Researcher: The target is an NFACT RNA-binding domain-containing protein from a viral metagenome: MIEDHFRGYVIWIGRNQDENDELVTKASPEDYWLHLASVPSPHCIIDNPSGKRIHHKIIKHAAYLTKKYSKYSHVQKIDVCVTRIKFIKKTNKKGLVTVLNLIKIINS

The starting design is a 76-residue minibinder: GEGEEDEEEVSIEVTDEFGPDVVVWSKKEARRMLKSLISIARELAARIASGEDDENDREALRDALYAIKVYLEALQ

Computed backbone of the complex, before any changes:
């Protein structure tokens, strides 16, 4: 999996189904989760040990990384879903989740 | 009434090789997603036509077209 450090935050990106599942399994409920809207995509996790709302610039950077490592890296703009781990539910298939509540969409 | 159709909700299930992903949108939001997907598909098609594509572009286009079909069916 890919590990990025940005302004004191650690951001994780799954490169495949197994890594996506591992990230969601290990994540804390208040961690942020990002995924491209409507299409297959890497899962992105922003570690959030404080549990507090994080600055929008951190979320924007994570959205950029999610797109960068996706099959849509060459597309000029794509929407990225943003929520917290507590608002997603794992399925019985590796790397698949159900989104119970979205916080916002970022066009990246 | 004004805007009441735009606030009507639709359930979108986008199935890929990893399984279904269900999102509930207002019709206004679903139309926005559809327009965005069409723009993305247009970009990918242009890359393929120019010969500047890679293997991911063809897969990405296929997935985007499938998502467009799902949104069109939901919006009727």
């Amino acid at each position: 999996m890919i590990e990025d450090h940005f302004r004191g935050y650690v951001i994780w990106i799954g490169r495949n189904q197994d890594e996506n599942d591992e990230l969601v399994t290990k994540a804390s409920p208040e961690d942020y989760w990002l995924h491209l809207a409507s299409v297959p995509s890497p899962h992105c996790i922003i570690d959030n040990p404080s549990g507090k709302r994080i600055h929008h610039k951190i979320i924007k950077h994570a959205a950029y990384l999610t797109k960068k490592y996706s099959k849509y890296s060459h597309v000029q703009k794509i929407d990225v879903c943003v929520t917290r781990i507590k608002f997603i539910k794992k399925t019985n298939k590796k790397g698949l989740v159900t989104v119970l509540n979205l916080i916002k969409i970022i066009n990246s | 009434g004004e805007g009441e159709e735009d606030e009507e909700e639709v359930s979108i299930e986008v199935t890929d090789e990893f399984g279904p992903d269900v999102v509930v949108w207002s019709k206004k939001e679903a139309r926005r997603m559809l327009k965005s997907l069409i723009s993305i598909a247009r970009e990918l098609a242009a890359r393929i036509a120019s010969g500047e594509d890679d293997e991911n572009d063809r897969e990405a286009l296929r997935d985007a077209l499938y998502a467009i079909k799902v949104y069109l069916e939901a919006l009727q």

Where do they meet?

Modeller: The binder's first helix lays I40 and L44 against target Y72 and V75. Its second helix faces target K71 and S38, a loop reaches target P40 and Q17, and its second strand rests W25 on target L102 and I105. Every structure and outcome here is computed, and none is measured.

Researcher: What does Y71F do to the binder's predicted affinity?

Modeller: It lowers it, so the parent sequence, our best design so far, stays. The ring on the second helix still contacts target S38, but without its hydroxyl it cannot hydrogen bond there, which probably explains the decline.

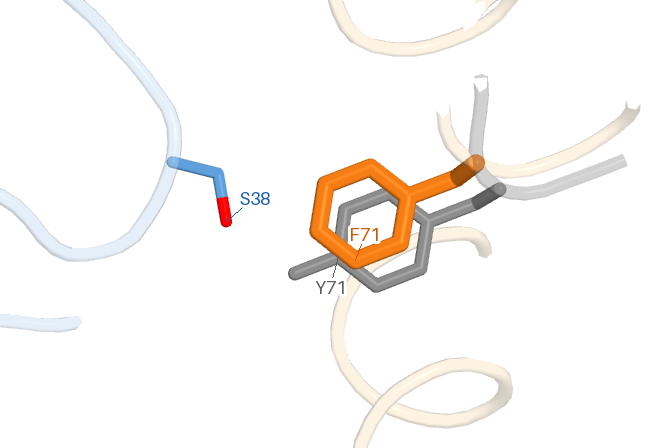
Y71F beside target S38, with the old side chain gray, the new one orange and target residues blue. The close-ups each come from a single predicted structure, whose polar contacts are dashed; the text counts only contacts that most of the models share.

Researcher: If we introduce D16P, V23E, R32F and D57R, should we expect improvement?

Modeller: No, expect a steep decline. Binder D16 normally rests on target P40, while the other three have little contact. The mutant cannot be placed reliably on the target, so contacts cannot identify the cause.

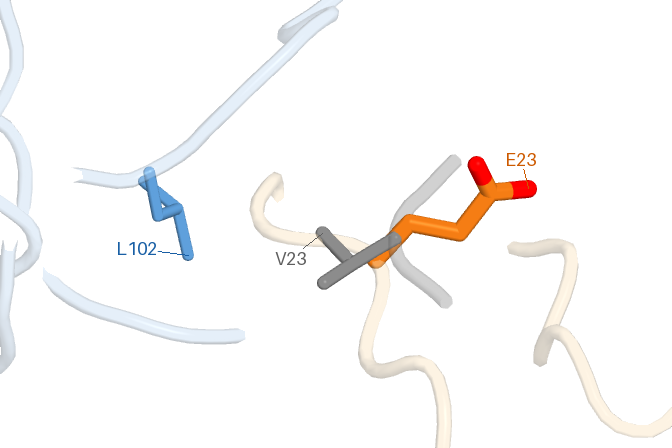
V23E near target L102, with the mutant overlaid on the earlier pose.

Researcher: Does D21V bring stronger predicted binding than the parent sequence?

Modeller: Yes, and it is carried forward. The aspartate on the second strand only grazes target V97 and V99, whereas valine settles against target W33, H35 and H43. These rings probably suit a small nonpolar group better than a carboxylate, which is costly to remove from water. Elsewhere, binder D16 gains a salt bridge to target K71, and binder Y71 loses its hydrogen bond to target S38.

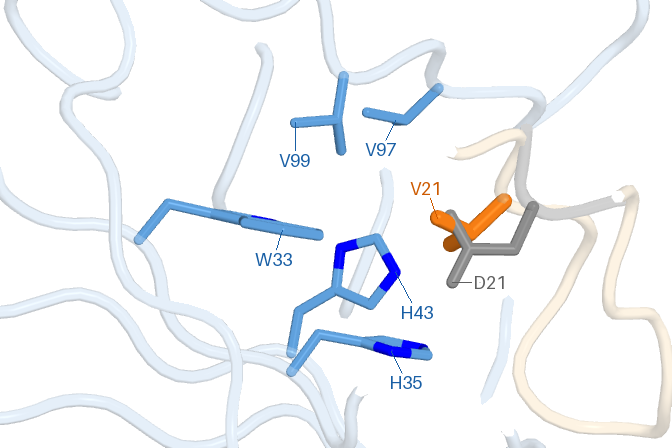
D21V among target W33, H35, H43, V97 and V99, with the earlier binder overlaid on the new pose.

Researcher: How should the mutant with E13D, F18Y, E43G and L44D rank?

Modeller: Far below the parent sequence in predicted binding. On the first helix, G43 gives up target V75 and Q76, while D44 trades nonpolar contact with target Y72 and V75 for a hydrogen bond to H74. These losses look likeliest to matter, since binder Y18 keeps the old contacts and position 13 has little to lose.

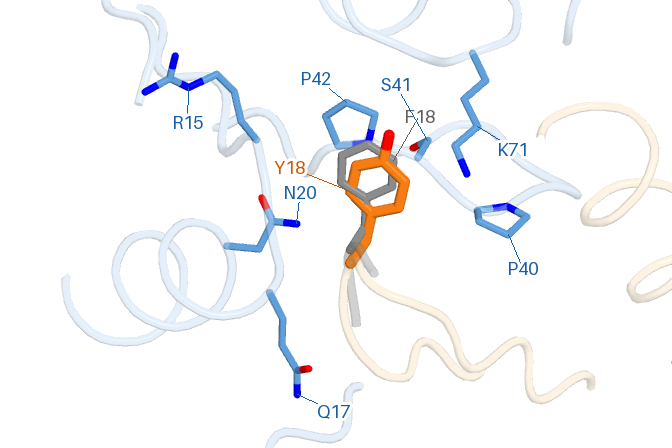
F18Y with target R15, N20, P40, S41 and P42.

Researcher: Do V22R and D63E reduce predicted binding?

Modeller: No, it holds, and neither is kept. Binder R22 preserves the backbone pairing with target V97 and V99 and adds a hydrogen bond to T98. Binder E63 retains the salt bridge to target K71 and adds a hydrogen bond to Y72. The extra bonds bring no evident benefit.

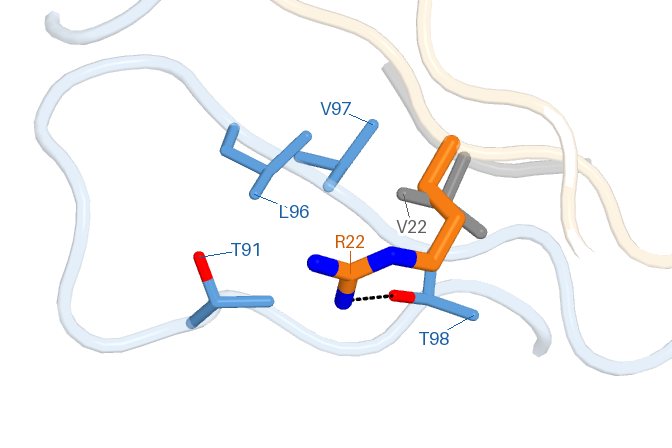
V22R beside target T91, L96, V97 and T98.

Researcher: What do V14L and F18H do to modelled affinity?

Modeller: They raise it, and both join the parent sequence. On the first strand, leucine touches target V39 and P40 as valine does, perhaps filling the space more fully. In the loop, histidine keeps target S41, P42 and the backbone hydrogen bond to N20, but leaves R15 and P40. This pair alone cannot show which replacement helps.

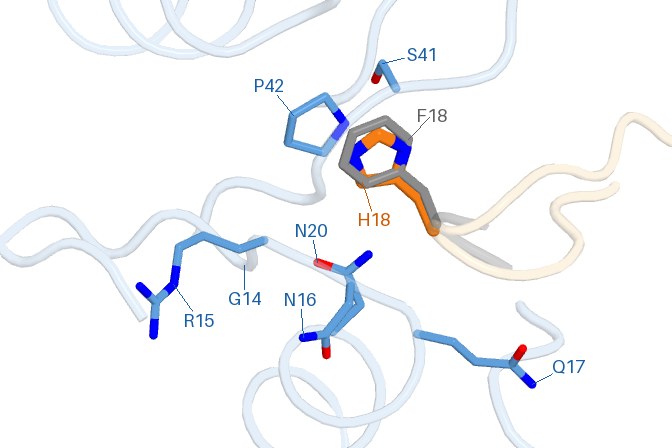
F18H near target R15, N20, S41 and P42.

Researcher: With E17T, D54A, D63Y and Y66M, should we expect a better binder?

Modeller: No, expect a much weaker one. Binder positions 17 and 63 both lose salt bridges to target K71, although they still touch it, and T17 loses the backbone bond to target Q17. Binder A54 gains contact with target H74, while M66 has no lasting partner. Removing two charges around the lysine is a plausible cause.

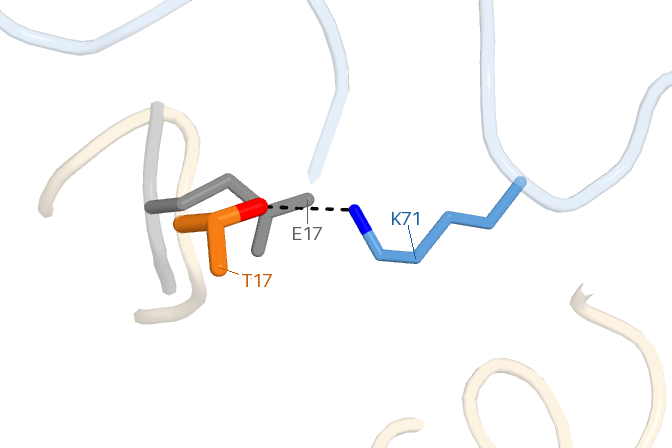
E17T beside target K71.

Researcher: Do E17Q, P20G, L44P and A67D strengthen predicted binding?

Modeller: No, it weakens sharply. Binder Q17 loses the salt bridge to target K71, and P44 loses target Y72 and V75; proline may also distort the helix. New backbone bonds from binder G20 to target H43 and G95, and contact between binder D67 and target P40, apparently cannot compensate.

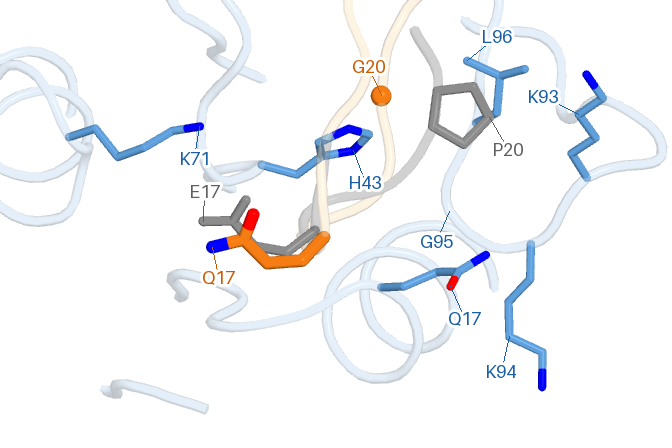
P20G and E17Q with target Q17, H43, K71, G95 and L96.

Researcher: Where should D16I, R32G, I40Q and A64Y together rank?

Modeller: Far below the parent sequence in the prediction, with no dependable bound arrangement. The replacements remove binder D16's charge beside target K71 and make position 40 polar against target Y72, V75 and I78. Binder positions 32 and 64 start with little contact, though a tyrosine at 64 might crowd target Y72. Any of these could contribute.

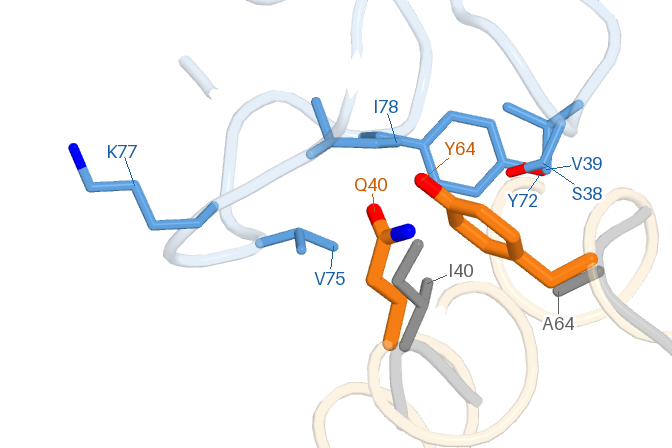
I40Q and A64Y overlaid on the earlier pose, near target Y72, V75 and I78.

Researcher: Do V22R and N56K reduce modelled binding?

Modeller: No, it stays about level, and the parent sequence stands. Binder K56 remains against target K71 and adds a hydrogen bond to S73. Binder R22 loses its backbone pairing and approaches the like charge of target K93. The effects may cancel, or both may be small.

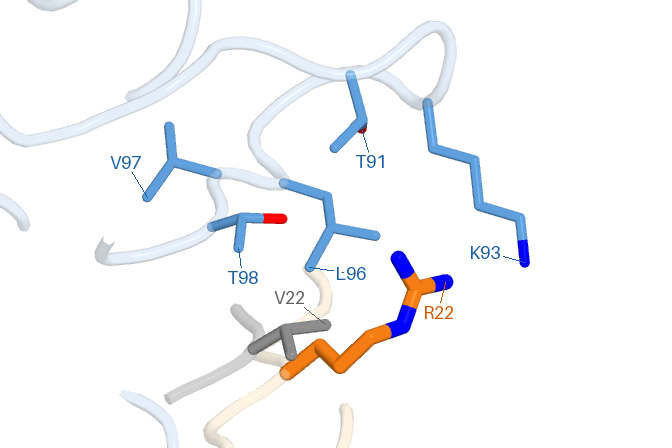
V22R near target K93, L96, V97 and T98.

Researcher: What do R47E and N56T do to predicted affinity?

Modeller: Nothing meaningful, so neither is kept. Binder T56 touches target K71 just as asparagine does. Positions 47 and 57 of the binder both lose hydrogen bonds to target H74, suggesting that those bonds contribute little.

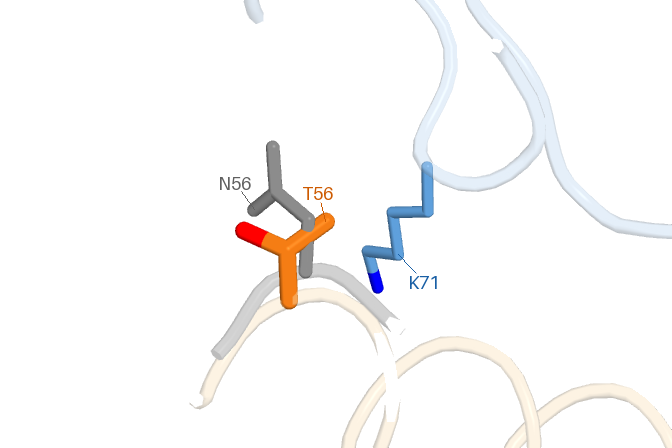
N56T beside target K71.

Researcher: If we introduce H18A, P20R, M33L and E59S, should the binder improve?

Modeller: No, expect a decline. Binder A18 keeps its backbone bond to target N20 but has no ring to lay on S41 and P42, and binder R20 brings positive charge near target K93. Both may hurt. Meanwhile, binder position 33 shifts from target A37 and S38 to D79, and binder S59 gains a hydrogen bond to target K71.

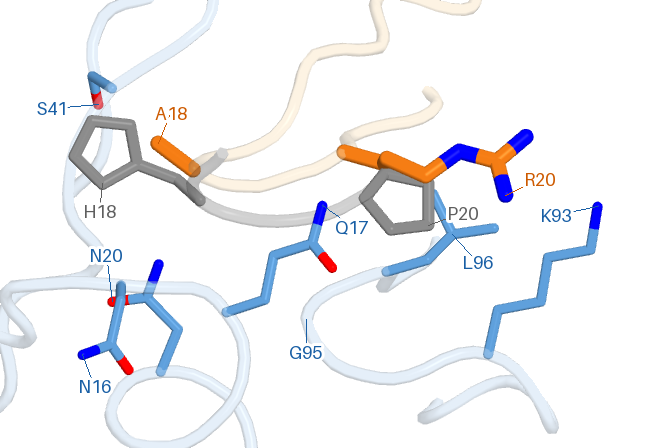
P20R and H18A with target N20, S41, K93, G95 and L96.

Researcher: Do V24I, N56K, D63E and Y71F give stronger predicted binding?

Modeller: Yes, and all four enter the parent sequence. Binder K56 adds a hydrogen bond to target S73. The longer E63 keeps its salt bridge while lying against target P40 and K71. Binder F71 settles on target S38, and I24 still only brushes target V99. No single replacement can take the credit. Y71F may be tolerable now because the tyrosine's hydrogen bond is already gone.

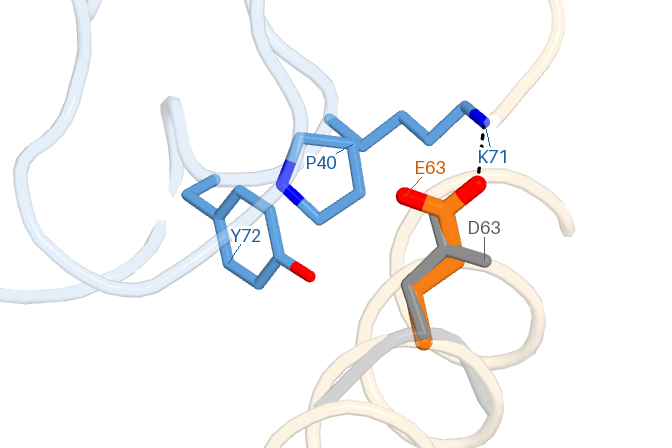
D63E with target P40, K71 and Y72.

Researcher: How should T15S rank against this parent sequence?

Modeller: Level in predicted binding, so threonine stays. Either loop residue merely skims target P40, and the missing methyl group probably has little to do at the interface.

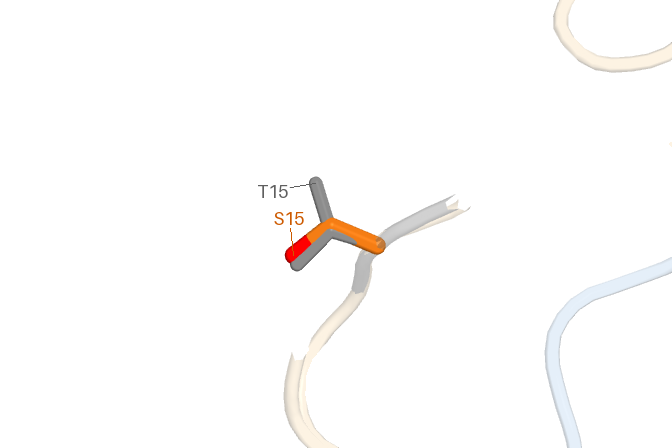
T15S, with no target residue close enough to draw.

Researcher: Do H18F, G19R, V22I and R47P reduce predicted binding?

Modeller: Yes, greatly. The loop's contacts rearrange: binder R19 takes over target S41 and P42 from position 18 and sits near the positive target K71, while binder D16 loses its salt bridge there. Binder P47 loses target H74 and may disturb the first helix. Binder I22 keeps the strand pairing, making it a less likely cause.

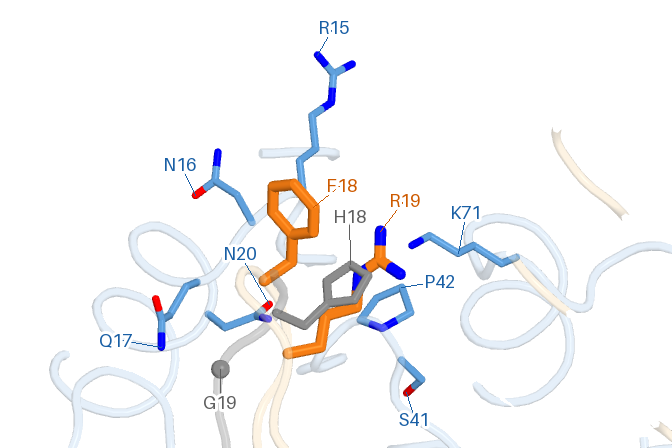
H18F and G19R near target Q17, N20, S41, P42 and K71.

Researcher: What does V22R alone do to modelled affinity?

Modeller: It holds steady, and valine stays. Both residues touch target T98 and pair with the backbone of V97 and V99. An interaction made mainly through backbone probably explains why such different side chains fit.

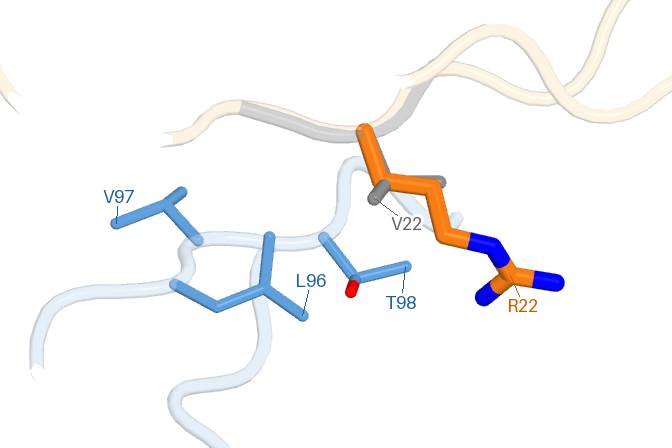
V22R alongside target L96, V97 and T98.

Researcher: Should we expect L14V to improve the binder?

Modeller: No, expect a large decline. Valine keeps target S38 and P40 but loses V39. Nearby, binder E17 loses its salt bridge to target K71, and binder H18 loses target N20 and S41. This reversal isolates position 14, where leucine's extra reach may help seat the adjoining loop.

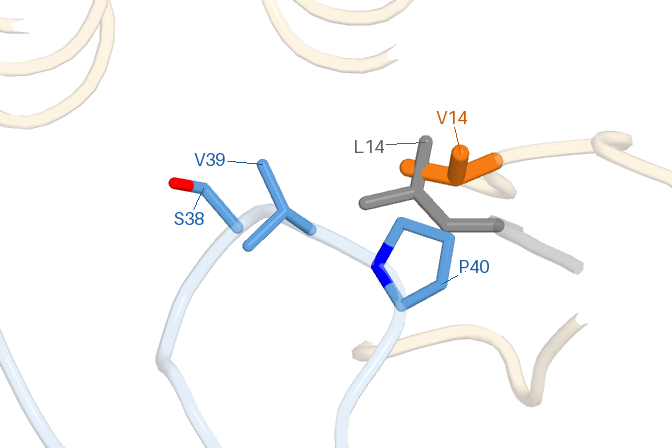
L14V against target S38, V39 and P40.

Researcher: Do L44M and F71A bring stronger computed binding?

Modeller: No, it becomes far weaker. Binder M44 keeps target V75 but exchanges Y72 for H74, and binder A71 no longer reaches target S38. The binder's loop also loses bonds to target Q17, N20 and K71. Side-chain shape and size probably matter here, although the two effects cannot be separated.

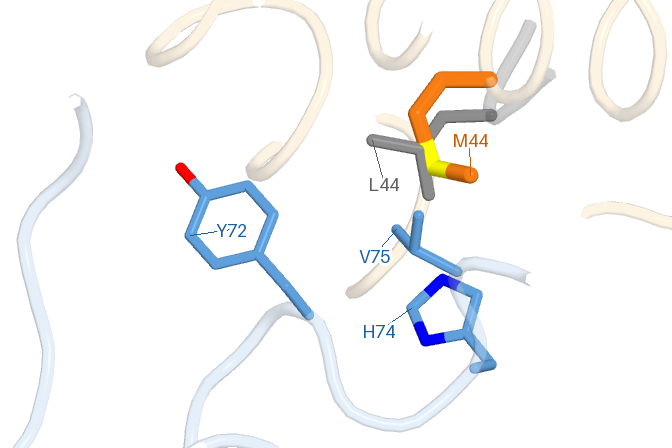
L44M beside target Y72, H74 and V75.

Researcher: How should E17N, G19A, L44F and D57E together rank?

Modeller: Far below the parent sequence in predicted binding. Binder N17 loses the bonds to target Q17 and K71. Binder A19 meets target H43 while binder V21 loses it, suggesting that the added methyl displaces a useful contact. Binder E57 loses the hydrogen bond to target H74. Since F44 still covers target Y72 and V75, the loop is the likelier problem.

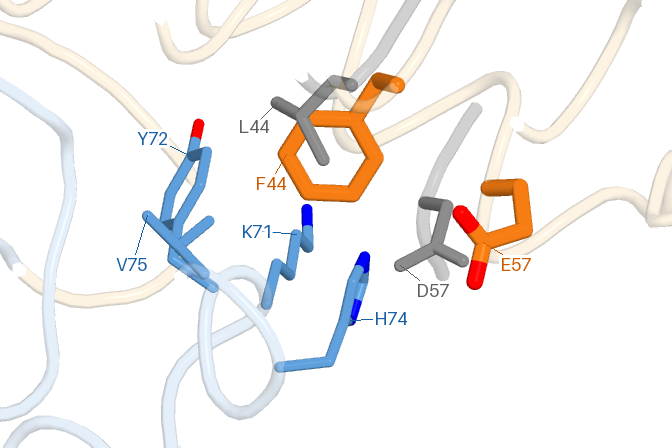
L44F and D57E with target K71, Y72, H74 and V75.

Researcher: Which design is best overall?

Modeller: The one carrying V14L, F18H, D21V, V24I, N56K, D63E and Y71F, which has a confidently modelled interface and is predicted to bind far better than the start: GEGEEDEEEVSIELTDEHGPVVVIWSKKEARRMLKSLISIARELAARIASGEDDEKDREALREALYAIKVFLEALQ

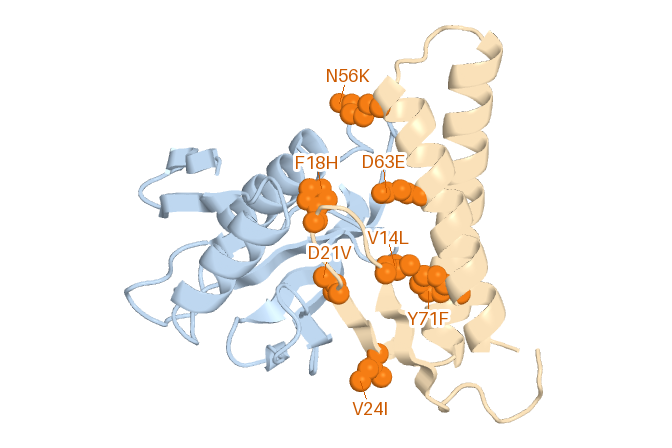
The final complex, with the target pale blue, the binder pale orange and side chains that differ from the start as orange spheres.

Researcher: What does this target want from a binder?

Modeller: The predictions most clearly favor valine at binder position 21, against target W33, H35 and H43, and leucine at 14, across target S38 to P40. Single replacements support both. Binder position 22 supplies backbone pairing and accepts valine or arginine.

With less certainty, since the evidence comes from combined replacements, they favor acidic binder residues at 16, 17 and 63 around target K71, and nonpolar I40 and L44 against target Y72 and V75. The preferred binder also has histidine at 18, glycine at 19 and an aromatic ring at 71, whose hydroxyl seems useful when it can bond to target S38.

The predictions argue against neutralizing those acids, enlarging position 19, placing proline in the first helix, or putting polar groups on that helix's nonpolar contact face.